User: The target is Immunity protein 50 of a polymorphic toxin system, from Granulicella aggregans.

Target sequence: MQVLDIQGYSYEPSEGLLRTLNRSLVTSGGWVIDRRPISSTNYEFTLEIELRFVLDLYAGVIASGVELTRANHLAFTDLCTCRLHLKGSSELRQIIGIRLEVCFLSQQGSNALLHPGYSVA

Starting nanobody, numbered sequentially like the target: QVQLVESGGGLVQAGGSLRLSCAASGITLSNAIVAWYRQDPGKQRALVARIDTDGDADYDDSVKGRFTISRDNAKNTVHLQMNSLKPEDTAVYYCNAYDEVRSGQYWGQGTQVTVSS

Folding the sequences together gives this model.
């Protein structure tokens, strides 16, 4: 199974964006295997999706408010281009794994103030 | 404990119909995006139909007009009405639910559908 590593960031509060992102991943046709914090400011989604839906997934990630680096935009568009070369092929139903890490920049210096569980002694 | 249980699969002749059911415990399906997936032997699973919390449904092109996904909130179930079945519809069918309230995603154990010519 091919696995794509994507890194993105957001200035939005993590709780609302993570919920919106998760919904966008699912409505695009993906399914979330795991969602976990990897640090106080970074969260990782592990998901799978059929290659034929990768354009919808890309649009959904962006629409959720995640900003991508240029390299990660290219990684998505390369997959979308690969999808076009497989038109009519059973390989379009191929499952792609995606690890999506999001860094919440508004939280790097004060993340405890944005989440009650972090700010309570 | 969240549990999804599929039922209603079986052997049917081509042209026939089956109604699959996905019954949930531990979550309320009216708050879930629910989908049916199929898996052929030796292949990866593929989306067949999906219904969102507003009742909007999406279908794979190969089943449009033949399959209907519907929600029964009173019984906490989602159904897949499968009409005009073809041998190529033979697969294990899995229910998947994404609970929007808790952002949890769950799978059933699958039910076999076999369509003979």
């Amino acid at each position: 199974m091919q696995v794509l590593d994507i890194q993105g960031y957001s200035y939005e509060p993590s709780e609302g964006l993570l919920r919106t992102l998760n919904r966008s991943l699912v409505t695009s046709g993906g399914w979330v295997i795991d969602r976990r914090p990897i640090s106080s400011t970074n969260y990782e989604f592990t998901l799978e999706i059929e290659l034929r839906f990768v354009l919808d997934l890309y649009a959904g990630v962006i629409a959720s408010g995640v900003e991508l680096t240029r390299a990660n935009h290219l990684a998505f568009t390369d997959l979308c281009t690969c999808r076009l070369h497989l038109k009519g092929s059973s390989e379009l139903r191929q499952i792609i794994g995606i690890r999506l890490e999001v860094c919440f920049l508004s939280q790097q210096g004060s993340n405890a103030l944005l989440h009650p569980g972090y700010s309570v002694a | 404990q969240v549990q999804l249980v599929e039922s209603g699969g079986g052997l049917v002749q081509a042209g026939g119909s089956l109604r699959l059911s996905c019954a949930a415990s531990g979550i309320t399906l009216s708050n879930a995006i629910v989908a049916w997936y199929r898996q052929d032997p030796g292949k990866q699973r593929a989306l067949v139909a999906r219904i969102d919390t507003d009742g909007d449904a999406d279908y794979d092109d190969s089943v449009k007009g033949r399959f209907t996904i519907s929600r029964d909130n009173a019984k906490n179930t989602v159904h897949l009405q499968m009409n005009s079945l073809k041998p190529e519809d033979t697969a294990v069918y899995y229910c998947n639910a994404y609970d929007e309230v808790r952002s949890g995603q769950y799978w059933g154990q699958g039910t076999q559908v076999t369509v003979s010519s």

Reply: Every structure and binding outcome here comes from computation, with nothing measured.

User: In the first trial, are R50Q and Y98D together predicted to impair binding?

Reply: Yes, predicted binding is severely impaired. In the starting design, the binder's Arg50 in CDR2 lies against target Thr27 and hydrogen-bonds to its backbone, while Tyr98 in CDR3 rests on target Asn22, Arg23 and Val26. The variant cannot be placed reliably on the target. Both replacements are shorter and may fall short of those partners, but their effects cannot be separated here.

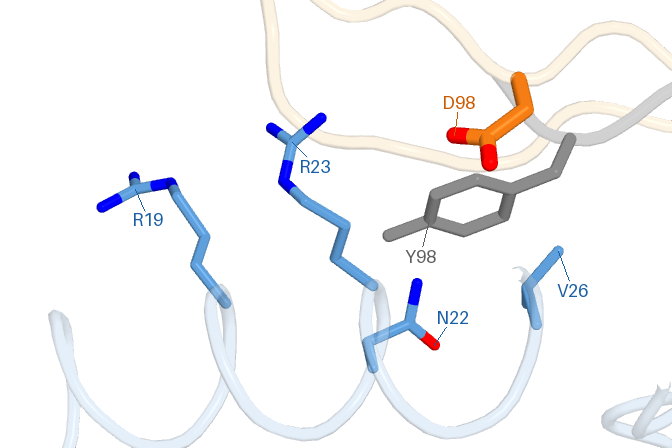
Y98D near target Asn22, Arg23 and Val26, with the old side chain gray, the new one orange and target residues blue. The close-ups each come from a single predicted structure, whose polar contacts are dashed; the discussion ignores those that don't recur across predictions.

User: Which direction does predicted affinity move with I33D?

Reply: Sharply downward, so the starting design remains the incumbent. The binder's Ile33 in CDR1 covers target Val26, and with aspartate there, no dependable complex emerges. A likely reason is that a charged group gives up water without finding a partner on valine's hydrocarbon side chain.

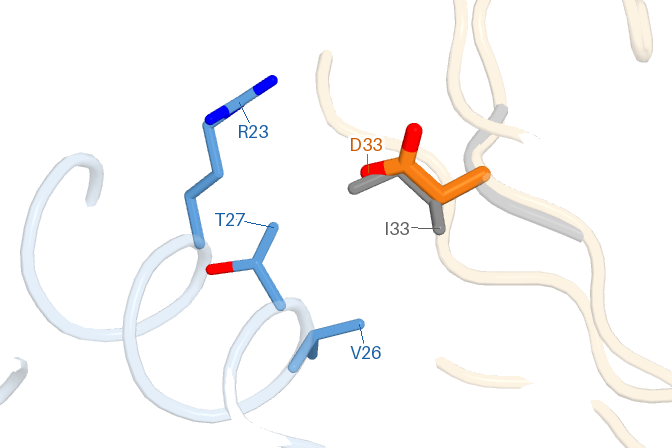
I33D, overlaid on the incumbent's pose, near target Val26 and Thr27.

User: Is the variant with I33T and Y98D predicted to strengthen or weaken binding?

Reply: It is predicted to weaken it greatly. Both original binder residues touch target Val26, and both become smaller and more polar. The binding arrangement turns uncertain, perhaps because that valine loses much of its nonpolar cover.

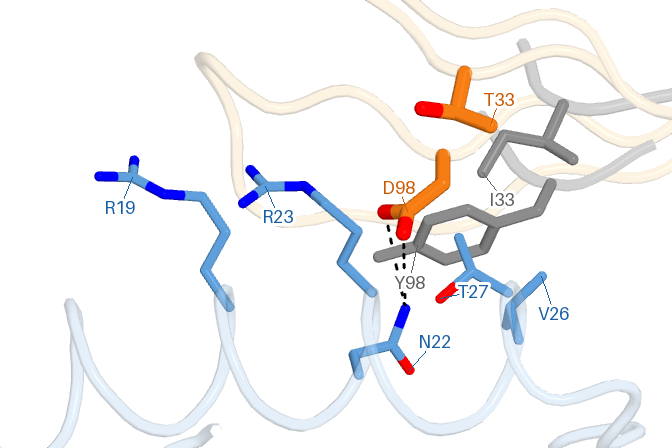
I33T and Y98D near target Arg23, Val26 and Thr27.

User: If Y98D and E100Q were the only differences from the incumbent, would predicted binding remain the same?

Reply: No, it would fall steeply. The binder's Glu100 in CDR3 lies against target Arg23 and forms a salt bridge with it, which neutral glutamine cannot do. Asp98 might seem to supply a replacement charge, but the model finds no convincing complex. The loss of the tyrosine ring could also be responsible.

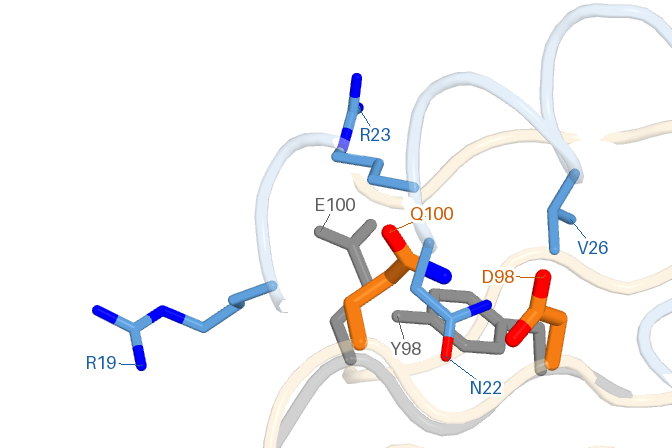
Y98D and E100Q, overlaid on the incumbent's pose, near target Asn22 and Arg23.

User: If I33V and S103G were adopted, would they be worth keeping for binding purposes?

Reply: No, predicted binding declines badly, and the docking becomes unreliable. Valine removes one carbon from the binder side chain that meets target Val26. The binder's Ser103 in CDR3 only grazes target Arg19, Asn22 and Arg35, but glycine could loosen the loop. Either substitution might account for the decline.

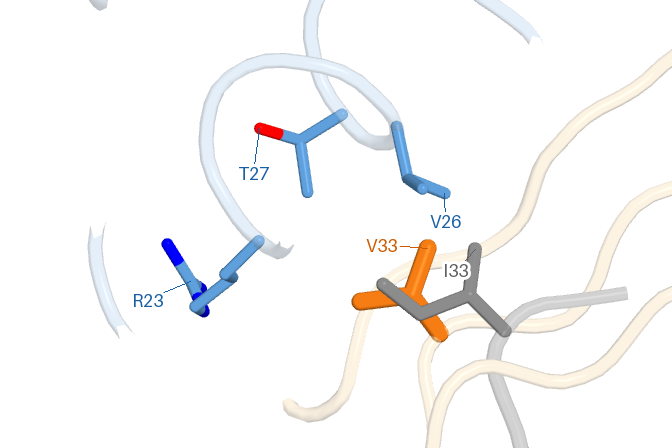
I33V near target Val26 and Thr27.

User: Are Y98R and S103K expected to impair binding?

Reply: Yes, predicted binding is impaired, though less drastically than in the preceding trials. The variant has no trustworthy placement. Besides removing the binder's tyrosine ring, the pair adds positive charges near target Arg19, Arg23 and Arg35, so repulsion is plausible. The contacts do not explain why the drop is milder.

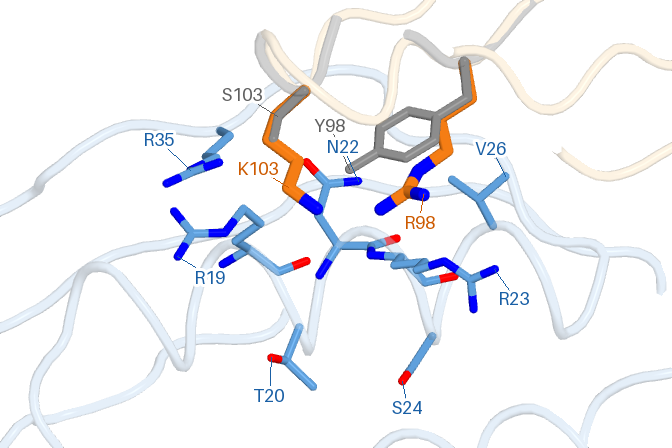
Y98R and S103K, overlaid on the incumbent's pose, near target Arg19, Arg23 and Arg35.

User: Which way does predicted affinity move with Y98M?

Reply: Far downward. This trial isolates binder position 98, and losing the tyrosine is enough to leave the complex ill-defined. Methionine is sizeable and nonpolar, so hydrophobicity alone seems insufficient. A flexible chain probably cannot match a flat, rigid ring spanning target Asn22, Arg23 and Val26.

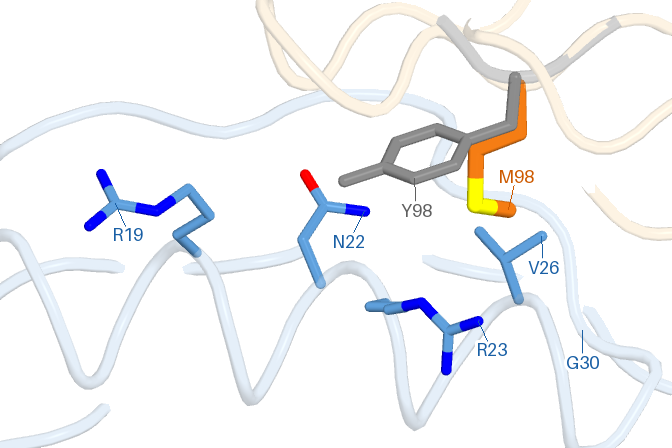
Y98M, overlaid on the incumbent's pose, near target Asn22, Arg23 and Val26.

User: Is the R50T variant predicted to strengthen or weaken binding?

Reply: It is predicted to weaken it substantially, with no clear binding arrangement left. Threonine is probably too short to reproduce the hydrogen bond from the binder's Arg50 to the backbone of target Thr27, or its packing there. Even against an arginine-rich target, a well-placed binder arginine can be valuable.

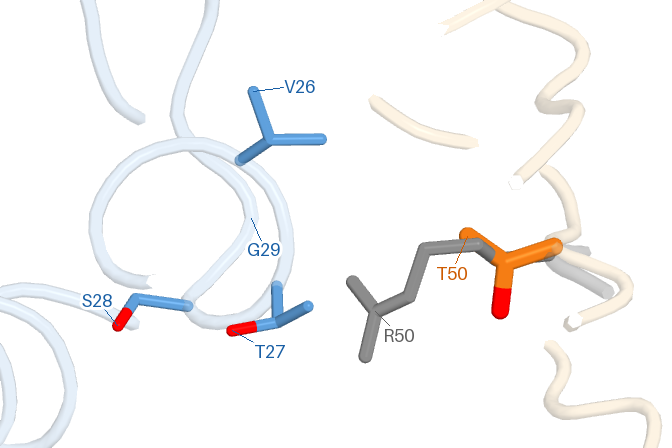
R50T near target Val26, Thr27 and Ser28.

User: If V101T and S103Q were the only differences from the incumbent, would predicted binding remain the same?

Reply: No, it would increase, and this variant becomes the incumbent. Binder position 101 in CDR3 makes no lasting contact as either valine or threonine. Where Ser103 merely brushed the target, Gln103 now rests against target Arg19. Its longer, uncharged side chain plausibly suits that positive surface, although the gain belongs to the pair, since neither is tried alone.

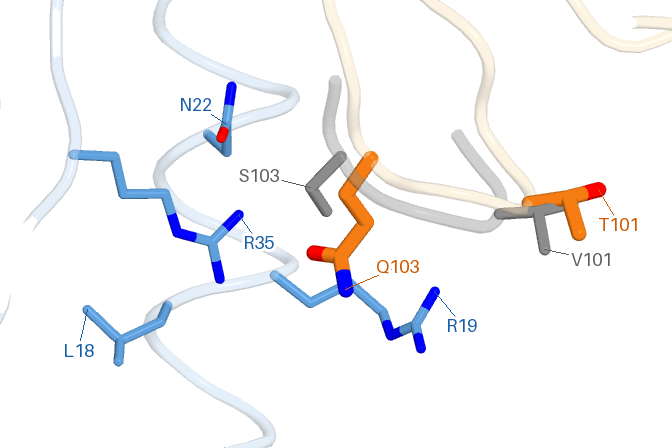
S103Q and V101T near target Arg19, Asn22 and Arg35.

User: If I33P and Y98R were adopted, would they be worth keeping?

Reply: No, predicted binding declines heavily, and the binder's position becomes uncertain. Both original side chains meet target Val26. Proline may distort the binder's CDR1 backbone, while arginine replaces the ring with a positive charge near target Arg23. How much each contributes is unresolved.

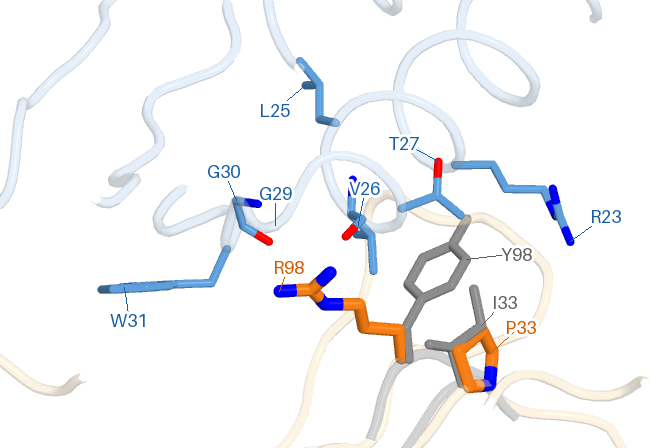
I33P and Y98R, overlaid on the incumbent's pose, near target Arg23, Val26 and Thr27.

User: Do T53V and Y98N impair predicted binding?

Reply: Yes, severely, and no reliable complex is found. The binder's Thr53 in CDR2 has only a glancing contact with target Arg23, whereas Tyr98 lies across the target helix. Asparagine can hydrogen-bond but lacks the ring's broad face. That makes Y98N the likelier cause, without clearing T53V.

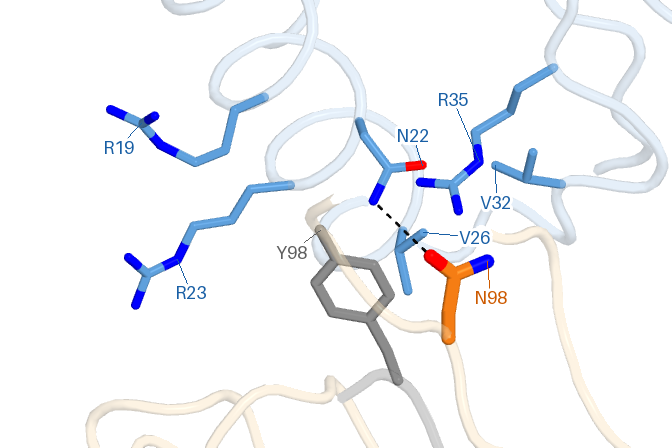
Y98N near target Asn22, Arg23 and Val26.

User: Which direction does predicted affinity move with I33L?

Reply: Upward, and the substitution joins the incumbent. The binder's Leu33 sits against target Thr27, where isoleucine sat against Val26. The binder's Tyr98 also trades its packing on target Asn22 for a hydrogen bond to it. Leucine has the same size and nonpolar character as isoleucine but branches farther from the backbone, so the gain probably reflects a better-fitting shape.

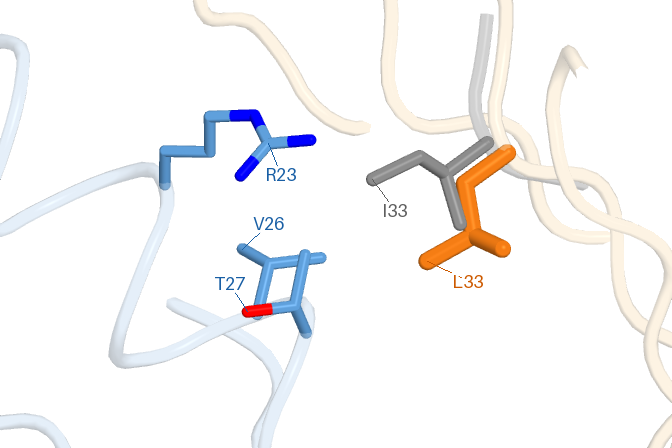
I33L near target Arg23, Val26 and Thr27.

User: Is the variant with L33K and Y98L predicted to strengthen or weaken binding?

Reply: It is predicted to weaken it markedly. Lysine puts a charge where the binder's leucine met target Thr27, and Leu98 cannot make tyrosine's hydrogen bond to target Asn22. Either could explain why the model no longer settles on a complex.

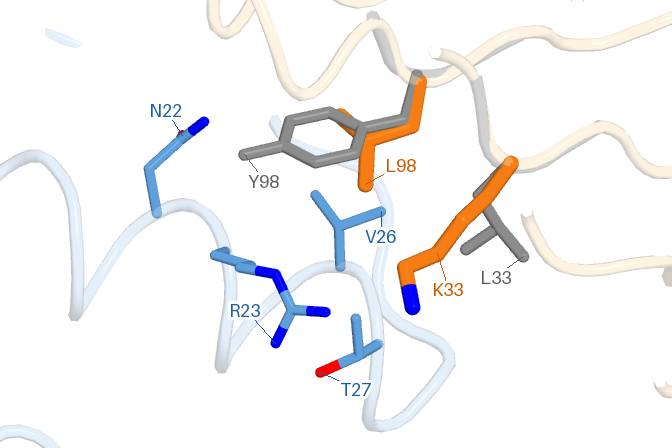
L33K and Y98L, overlaid on the incumbent's pose, near target Asn22, Val26 and Thr27.

User: If E100R and G104A were the only differences from the incumbent, would predicted binding remain the same?

Reply: No, it would drop sharply, leaving the docking in doubt. Reversing the charge of the binder's Glu100 likely turns its salt bridge with target Arg23 into repulsion. The binder's Gly104 in CDR3 only skims target Arg35, and the effect of adding a methyl group there is not isolated.

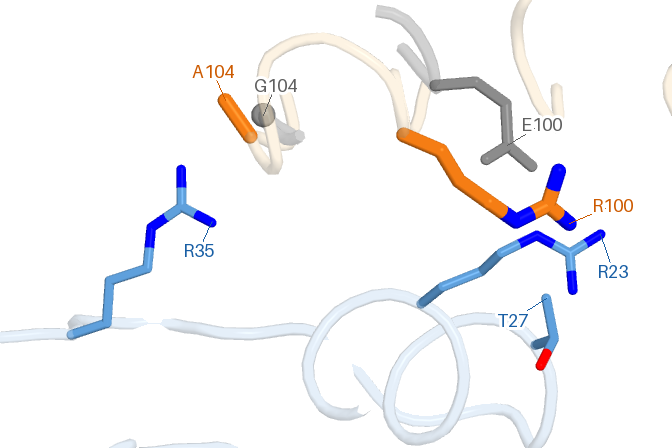
E100R and G104A, overlaid on the incumbent's pose, near target Arg23 and Arg35.

User: If Y98L alone were adopted, would it be worth keeping?

Reply: No, predicted binding declines steeply even with the binder's Leu33 intact, and the placement is again unreliable. Tyr98 hydrogen-bonds to target Asn22 while lying against Arg23 and Val26. Leucine, like methionine, has neither ring nor hydroxyl, which suggests this site needs more than nonpolar bulk.

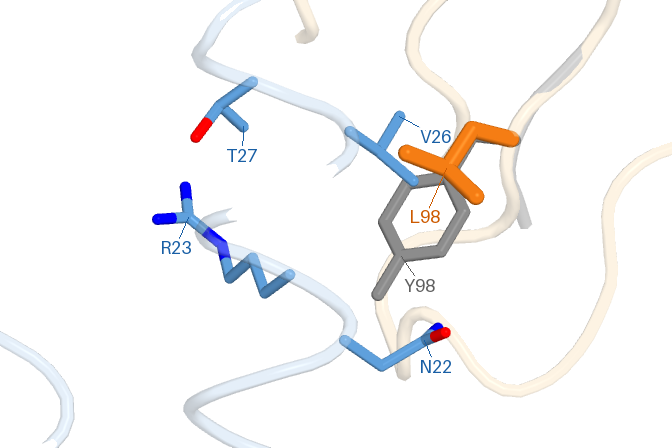
Y98L, overlaid on the incumbent's pose, near target Asn22, Arg23 and Val26.

User: Are T28S and G104D expected to impair binding?

Reply: No, they improve predicted binding, and both are carried forward. Binder position 28 in CDR1 has no persistent target contact before or after. Asp104 forms a salt bridge with target Arg35, which glycine scarcely reached. That charge pairing is the likeliest source of the gain, though a contribution from T28S cannot be excluded.

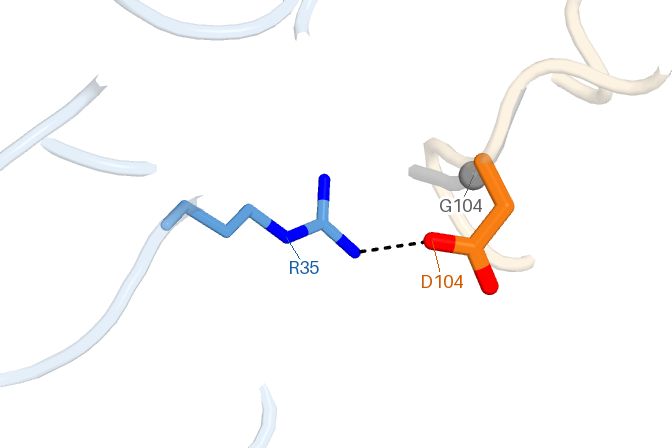
G104D beside target Arg35.

User: Which design comes out best overall?

Reply: The incumbent carrying T28S, I33L, V101T, S103Q and G104D. It is predicted to bind far better than the starting design, with a confidently modelled interface.

Final sequence: QVQLVESGGGLVQAGGSLRLSCAASGISLSNALVAWYRQDPGKQRALVARIDTDGDADYDDSVKGRFTISRDNAKNTVHLQMNSLKPEDTAVYYCNAYDETRQDQYWGQGTQVTVSS

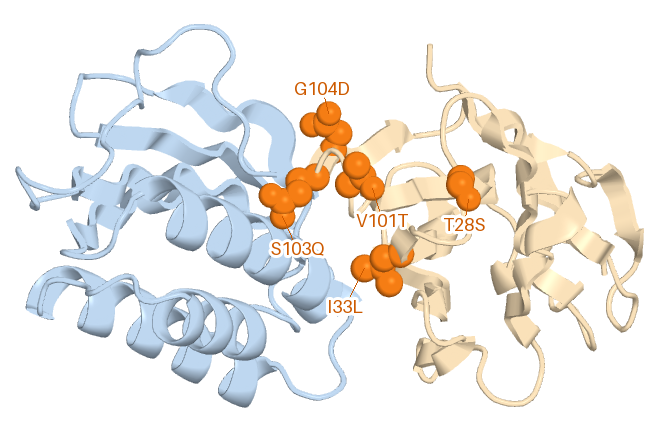
The whole final complex, with the target pale blue, the binder pale orange and side chains that differ from the start as orange spheres.

User: What does this target want from a binder?

Reply: The predictions favor a close fit along the target helix from Arg19 to Thr27. On the binder, that means tyrosine at 98 for target Asn22, Arg23 and Val26, along with nonpolar leucine at 33 and long, hydrogen-bonding arginine at 50 for target Thr27. Other aromatic residues at 98 are untested.

They also favor acidic partners for target arginines, with binder Glu100 meeting Arg23 and Asp104 meeting Arg35. Between them, neutral Gln103 rests on target Arg19 and Asn22 in the final model and makes hydrogen bonds with both.

Other binder contacts are never varied, so their importance is inferred from structure alone. Tyr37, Gln105 and Trp107 gather around target Trp31, Gln44 meets target Ile95, Leu47 lies on target Phe53, and Asp60 pairs with target Arg52 and Arg93.

The predictions argue against replacing the binder's Tyr98 with a nonaromatic residue, shortening Arg50 or putting a charge at 33. Less certainly, since those substitutions come only in pairs, they discourage removing the acid at 100 or adding positive charge to CDR3 where it faces the target's arginines.